Q: The target is a MarR family EPS-associated transcriptional regulator from Pseudomonadota.

Target sequence: MTPREQAQLRILKNLEDSPGISQRVLAERLGISLGKTNYLLKALLEKGLIKVGNFRRSGSKLGYLYLLTPQGIEQKLSLTRAYLARKEAEYEALRAEIAALHVELSTAADSNAPGEKSIQNPVTKP

Starting antibody Fv: VH: QITLKESGPTLVKPTQTLTLTCTVSGFSLTSYSVHWIRQPPGKALEWLGVIWTDDDTGYNAAFMSRLTITKDNSKNQVVLTMNNMDPVDTATYYCARVDTKSGAFDYWGQGTLVTVSS VL: DIQMTQSPSSLSASVGDRVTITCKASQFIDDQLAWYQQKPGKAPKLLIYDATNRATGVPDRFSGSGYGTDFTFTISSLQPEDIATYFCQQYYSGAYTFGQGTKLEIK

Folding the sequences together gives this model.
Amino acid sequence: MTPREQAQLRILKNLEDSPGISQRVLAERLGISLGKTNYLLKALLEKGLIKVGNFRRSGSKLGYLYLLTPQGIEQKLSLTRAYLARKEAEYEALRAEIAALHVELSTAADSNAPGEKSIQNPVTKP
Amino acid sequence: QITLKESGPTLVKPTQTLTLTCTVSGFSLTSYSVHWIRQPPGKALEWLGVIWTDDDTGYNAAFMSRLTITKDNSKNQVVLTMNNMDPVDTATYYCARVDTKSGAFDYWGQGTLVTVSS
Amino acid sequence: DIQMTQSPSSLSASVGDRVTITCKASQFIDDQLAWYQQKPGKAPKLLIYDATNRATGVPDRFSGSGYGTDFTFTISSLQPEDIATYFCQQYYSGAYTFGQGTKLEIK
């Protein structure tokens, strides 16, 4: 996934969870600049992936609410699937590394075992 | 000392390509984005575009077809390229840094006047 | 694009006067507004960010207020060195836009 696609996914998720979130708070959560946040938000608006709704605030100030459109929900799911596939690949690579370390330590322990299940000797470093 | 300085040609003929270089000092282009803004004589400032720390770019839609912003982090340089110049593009061109917390332009170059004339 | 409209376009005042400039956005911009000072032949200088916060090194006589669409910039006691053009700028939505400026003169 590109950095822009990752930021897009995170924006869509944050807007779904917190529709009234300010651009400043969103930028802080994303770890990107306020300027990049507002640019990405405008791009999502122009693509029809989000829309602006109005809401009243206590104290009579008008606020803005960012809402996902049906197309925005589909895009979020598509990006989520791509992200999940990448994370699953990372998890499998980590599992393989851990399994290899477990085998290494078991092989060292088994070098003196009279049976496969008894560990009486100190484990030597590999 | 944070500084930005624009350099490049001051006279360009219509249809030619303008190339301006912003040389920065006192901060890293991996930590701060740099923007290009212009000011036609006696008129309001116009935002042109940005290059972010990850080399992604953003452009004002009015100029997007003619603009390219690139950078070289090791040379501390940001380059604006603007194709098909027209007399209406005569302006003072600035590069500016964004304050990461506020999003406002906290440091500006001195600007360079570019005249587009036959 | 969000249009920024300043008022007045020019202003003449005496040293010591209170000066007020307004800026109106065509759409909601939260508090994401800056005020700049620009002297002839010079680059803009940031004075106020996030509508109300003075930038580092800016004298106390400069202040800003507002939220949403209506913003005010104030010089509490005008000094001779404050002769300049003042601009508002929104950074809520790209493309970022600037007010047309208010030219301030000393009588």

A: All structures and outcomes here are computed from predicted complexes and their interfaces, not measured.

Q: Numbering sequentially along the heavy (H:) and light (L:) chains, what does L:D30L + L:Y92H do?

A: This mutant is expected to be a much weaker binder than the start. In CDR-L3, L:Y92 lies against target Q23, makes a backbone hydrogen bond with it and also bonds to target Y66, while L:D30 in CDR-L1 only grazes target S22. The mutant has no reliable predicted pose. Losing the tyrosine is the likelier cause, but the pair leaves that open.

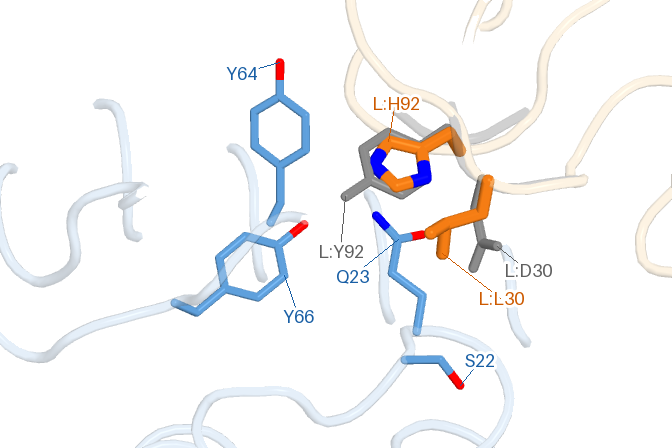
L:D30L + L:Y92H overlaid on the starting pose, with old side chains gray, new ones orange and target S22, Q23, Y64 and Y66 blue. Each close-up shows one of several predicted models, with close polar atoms joined by dashes; the text goes by what most predictions agree on, which may be fewer bonds.

Q: What about H:G103R in CDR-H3?

A: Predicted affinity is lower, so the start remains the working design. The glycine sits just within reach of target L34, and with arginine the binder cannot be placed confidently. A long, charged side chain may fit poorly beside that leucine.

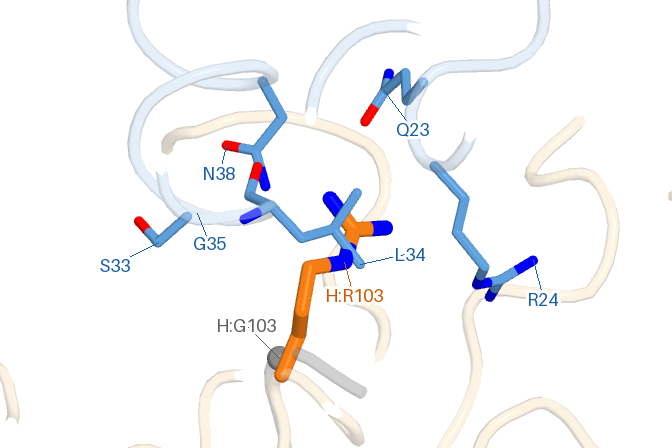
H:G103R overlaid on the starting pose, with target Q23, R24, S33, L34, G35 and N38.

Q: And L:F28D + L:Q32M, both in CDR-L1?

A: The pair is computed to be strongly unfavorable. L:F28 rests on target L62 and Y64, while L:Q32 hydrogen-bonds to target Q23 and leans on L34. No convincing complex emerges. Aspartate puts charge against a hydrophobic patch and methionine lacks the bonding amide, so either could be responsible.

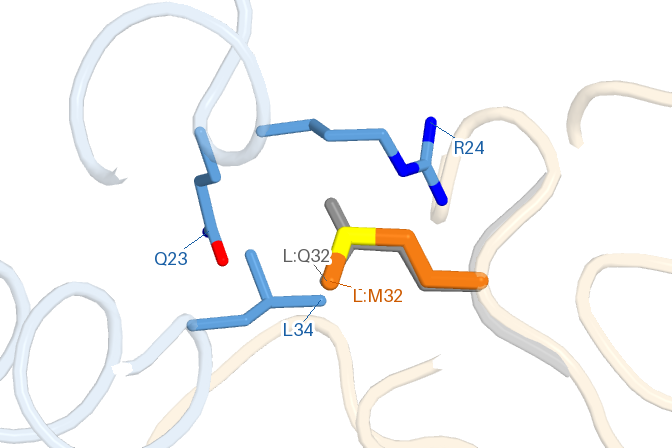
L:Q32M overlaid on the starting pose, with target Q23, R24 and L34.

Q: How does H:W52Y in CDR-H2 fare?

A: Predicted affinity is far lower. The tryptophan covers G35, K36 and Y39 on a target helix, and the tyrosine mutant has no dependable pose. An aromatic ring alone seems insufficient, perhaps because this surface needs the broader indole.

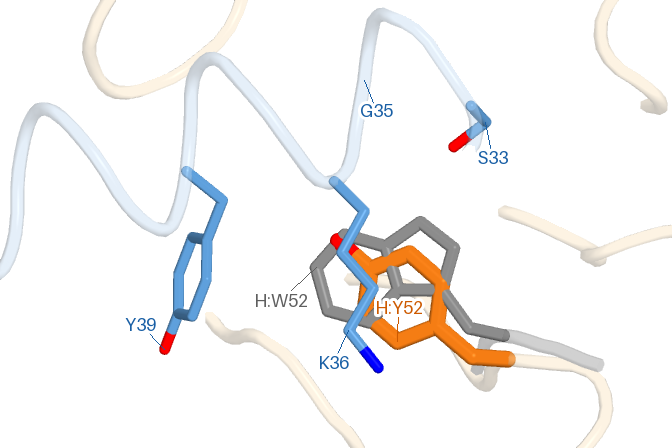
H:W52Y overlaid on the starting pose, with target S33, G35, K36 and Y39.

Q: What happens with H:D56E + H:S102T?

A: This is expected to be a stronger binder, and it becomes the working design. In CDR-H2, H:D56 forms salt bridges with target R4 and K36, whereas the longer glutamate keeps only the one to K36. In CDR-H3, H:S102 brushes target L34, and threonine has no consistent contact. These contacts do not explain the gain, and neither mutation can be credited alone.

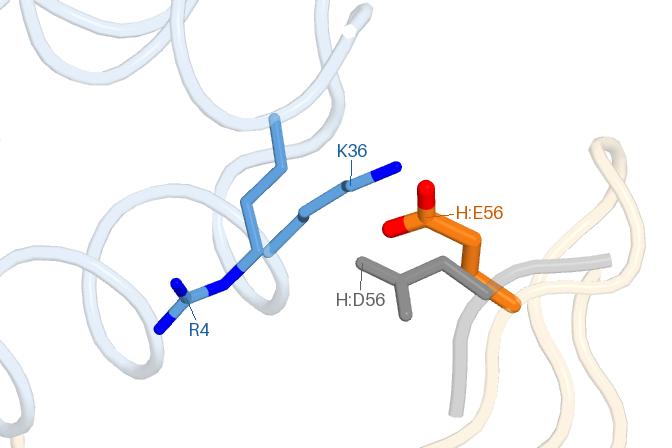
H:D56E with target R4 and K36.

Q: What does L:Y92V do?

A: It is computed to be highly unfavorable. In the working design, the tyrosine nestles against target Q23 and Y64 and hydrogen-bonds to Y66. With valine, the binder's placement is uncertain. A short, branched side chain presumably cannot span those residues, and it has no hydroxyl to offer.

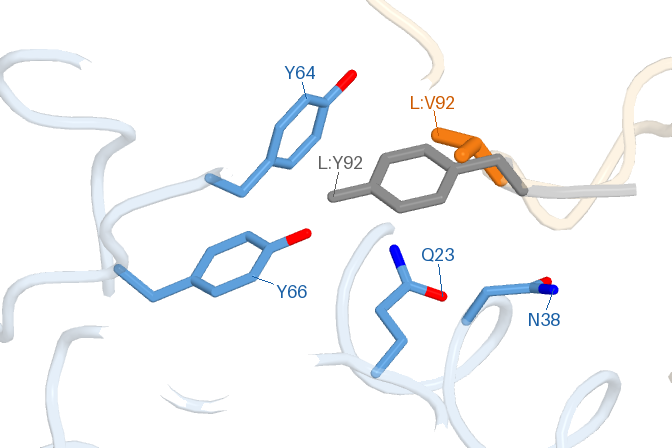
L:Y92V with target Q23, N38, Y64 and Y66.

Q: And L:Y96L, further along CDR-L3?

A: The mutant is expected to bind much more weakly. L:Y96 only skims target G35 and N38 in the working design, yet leucine leaves no reliable pose. Such light contacts hardly explain the loss, though the ring may help support the neighboring loops.

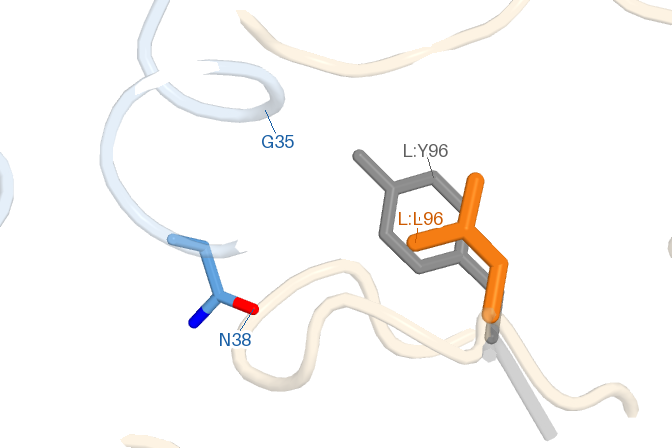
L:Y96L with target G35 and N38.

Q: How about L:F28R + L:D31W in CDR-L1?

A: Predicted affinity drops sharply. The pair removes both the phenyl ring on target L62 and Y64 and the carboxylate that pairs with target R24, and no clear binding arrangement remains. Lost packing, lost charge pairing or both could account for it.

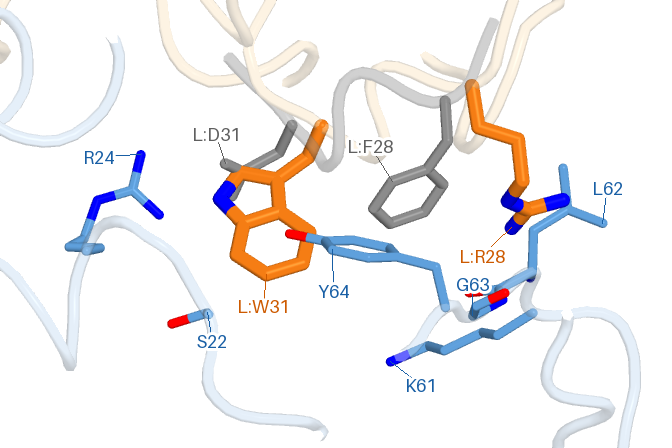
L:F28R + L:D31W overlaid on the working design's pose, with target S22, R24, K61, L62, G63 and Y64.

Q: What is the effect of L:Y91H in CDR-L3?

A: It is expected to be a weaker binder. The tyrosine presses against target L34 and makes a backbone hydrogen bond with N38, whereas histidine only just reaches either. L:Y96 gains a hydrogen bond to the backbone of target G35, apparently without compensating. The smaller, more polar ring probably covers the leucine less well.

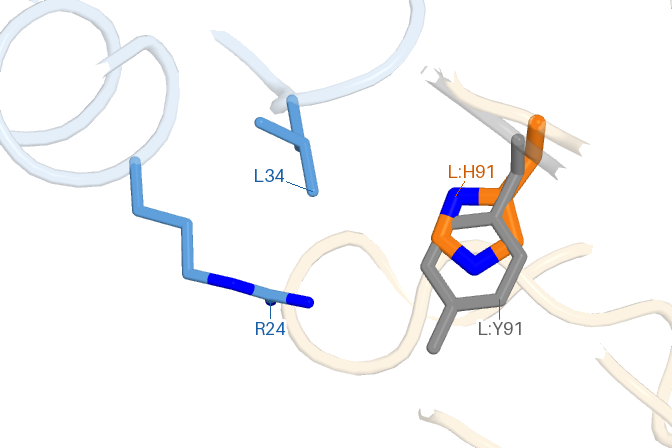
L:Y91H with target R24 and L34.

Q: And H:S33D in CDR-H1?

A: Predicted affinity is higher, and the mutation joins the working design. The binder's serine has no lasting contact with the target, while aspartate hydrogen-bonds to target S33. A carboxylate is a good acceptor and reaches farther than a serine hydroxyl, so the added bond plausibly explains the gain.

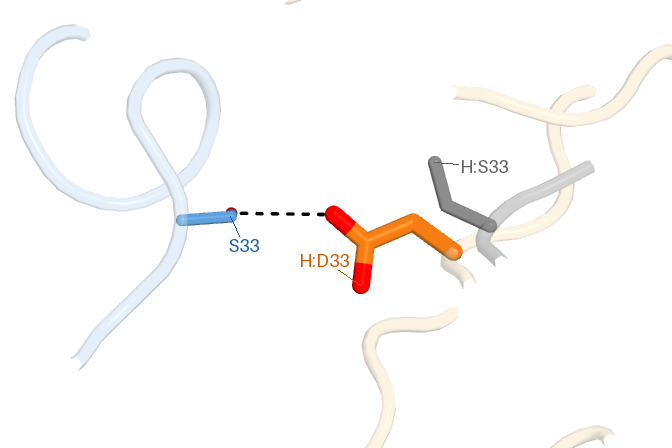
H:S33D with target S33.

Q: What does H:W52V give?

A: The change is computed to be very unfavorable. Valine has little surface to replace the indole across target G35, K36 and Y39, and the complex is no longer predicted with confidence. Together with the tyrosine result, this suggests a need for a large, flat side chain.

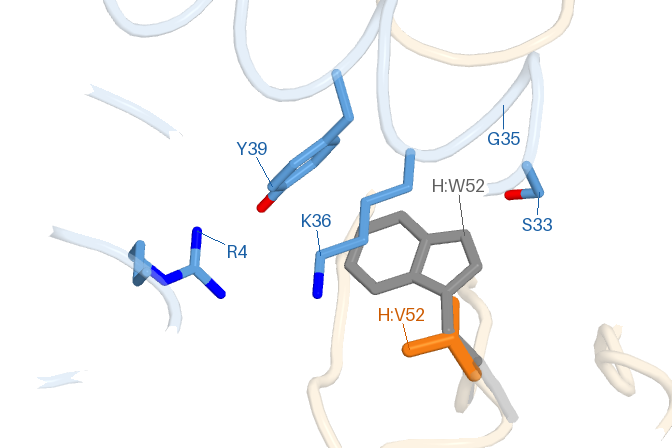
H:W52V overlaid on the working design's pose, with target R4, S33, G35, K36 and Y39.

Q: How does L:Y96R compare with the working design?

A: Its predicted affinity is much lower. The tyrosine again has only marginal contact with target G35 and N38, and arginine yields no trustworthy pose. Since hydrophobic and charged replacements both fare badly, the ring's shape may be what matters.

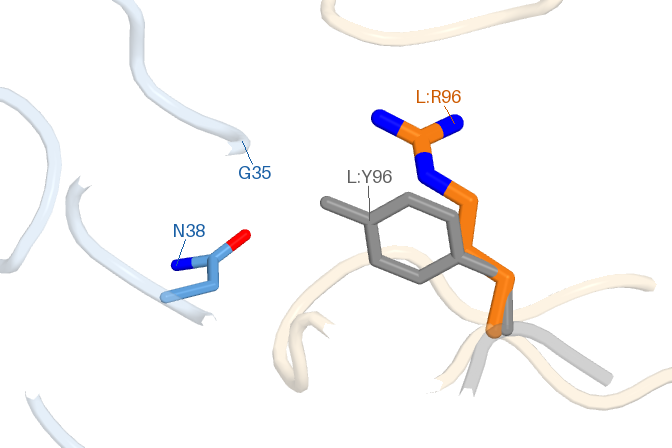
L:Y96R with target G35 and N38.

Q: What about L:S93G in CDR-L3?

A: It is computed to be favorable and is carried into the working design. Serine lightly touches target N38 and K42, and glycine keeps only the faint contact with K42. No new bond at this position explains the gain. Glycine may let the loop adopt a more comfortable backbone shape.

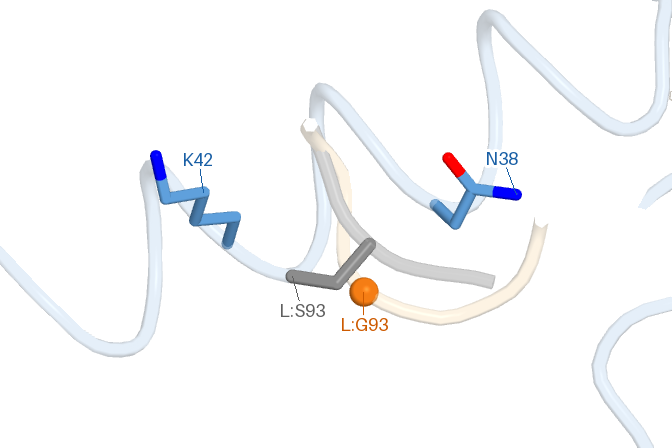
L:S93G with target N38 and K42.

Q: And H:T100S in CDR-H3?

A: Predicted affinity is about the same, so the working design keeps threonine. Both residues sit against target S33 and form a backbone-to-backbone hydrogen bond with target L34. Threonine's extra methyl group appears to add little.

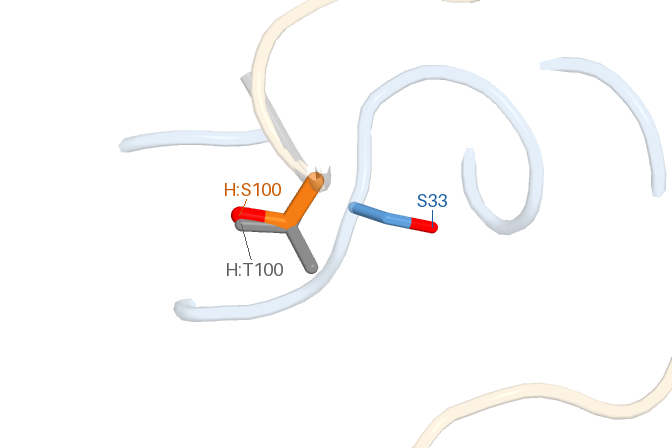
H:T100S with target S33.

Q: What comes of H:D54Q + L:Q27M?

A: The pair is computed to be roughly neutral and is not kept. In CDR-H2, H:D54 trades its salt bridge with target K36 for glutamine's glancing contacts with G31, I32 and K36. In CDR-L1, either residue at L:27 just grazes target Y64. The bridge may be dispensable because H:E56 also pairs with that lysine, although the two mutations could be offsetting each other.

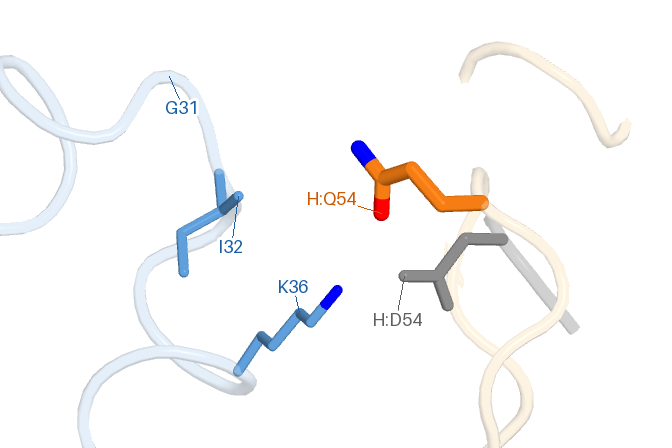
H:D54Q with target G31, I32 and K36.

Q: How does H:W52Y + L:G93S turn out?

A: A far weaker binder is expected. It gives up the tryptophan on target K36 and Y39, restores the serine near target K42, and has no credible pose. Both changes go against earlier single-mutation preferences, with the tryptophan probably the larger loss.

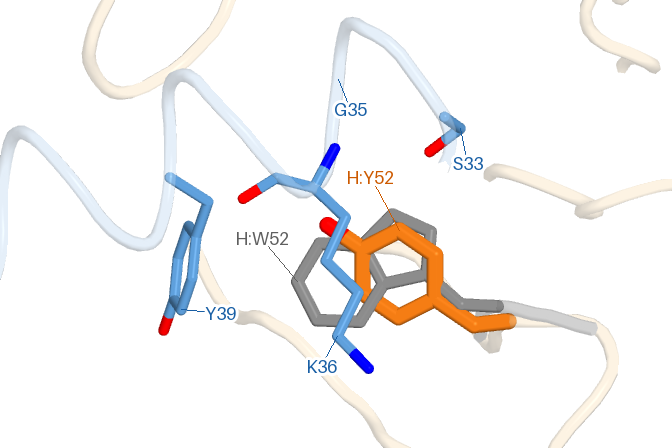
H:W52Y overlaid on the working design's pose, with target S33, G35, K36 and Y39.

Q: And H:G58A + L:Y92N?

A: Predicted affinity falls steeply. In CDR-H2, alanine settles against target Y39, which glycine scarcely reaches. Asparagine, however, loses the tyrosine's packing and hydrogen bonds, only brushing target Q23, N38 and Y64. Elsewhere, L:F28 gains a backbone hydrogen bond with target Y64, but H:Y59 loses its own with target Y39, and L:Q32 no longer bonds to target Q23. The valine result points to L:Y92 as the main loss, though the alanine's effect is not isolated.

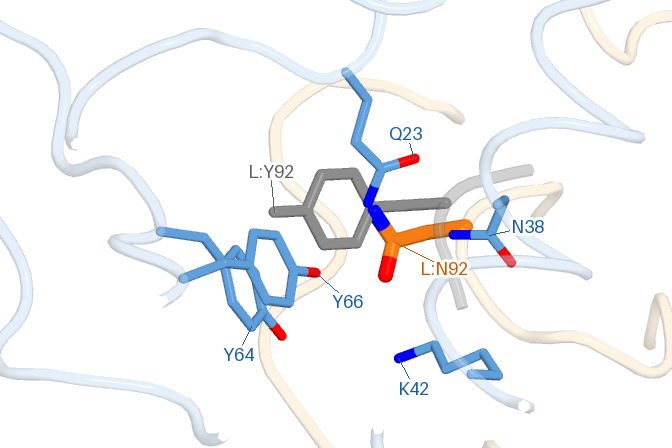
L:Y92N with target Q23, N38, K42, Y64 and Y66.

Q: Which design ranks highest overall?

A: The working design, carrying H:S33D + H:D56E + H:S102T + L:S93G. It is expected to be a much stronger binder than the start, with moderate confidence in its predicted interface.

Its sequence: VH: QITLKESGPTLVKPTQTLTLTCTVSGFSLTSYDVHWIRQPPGKALEWLGVIWTDDETGYNAAFMSRLTITKDNSKNQVVLTMNNMDPVDTATYYCARVDTKTGAFDYWGQGTLVTVSS VL: DIQMTQSPSSLSASVGDRVTITCKASQFIDDQLAWYQQKPGKAPKLLIYDATNRATGVPDRFSGSGYGTDFTFTISSLQPEDIATYFCQQYYGGAYTFGQGTKLEIK

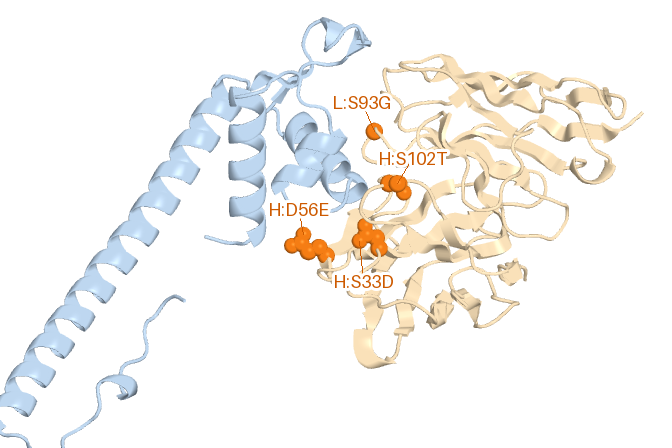
The whole final complex, with the target pale blue, the binder pale orange and side chains that differ from the start as orange spheres.

Q: What does this target want from a binder?

A: The predictions favor an aromatic core: H:W52 on target K36 and Y39, L:Y92 among target Q23, Y64 and Y66, L:Y91 on target L34, and L:Y96 despite its sparse contacts. They also favor aspartate at H:33 to bond with target S33, glycine at L:93, and H:E56 together with H:T102.

Around that core, acidic side chains meet the target's basic ones: H:D54 and H:E56 at K36, L:D31 and L:D50 at R24, and L:D1 at K42. L:F28, L:D31 and L:Q32 look worth keeping, though the evidence comes only from paired mutations, while H:54 and H:100 appear more tolerant. The predictions argue against shrinking or replacing the core aromatics, even tryptophan with tyrosine, and against arginine at H:103 beside target L34.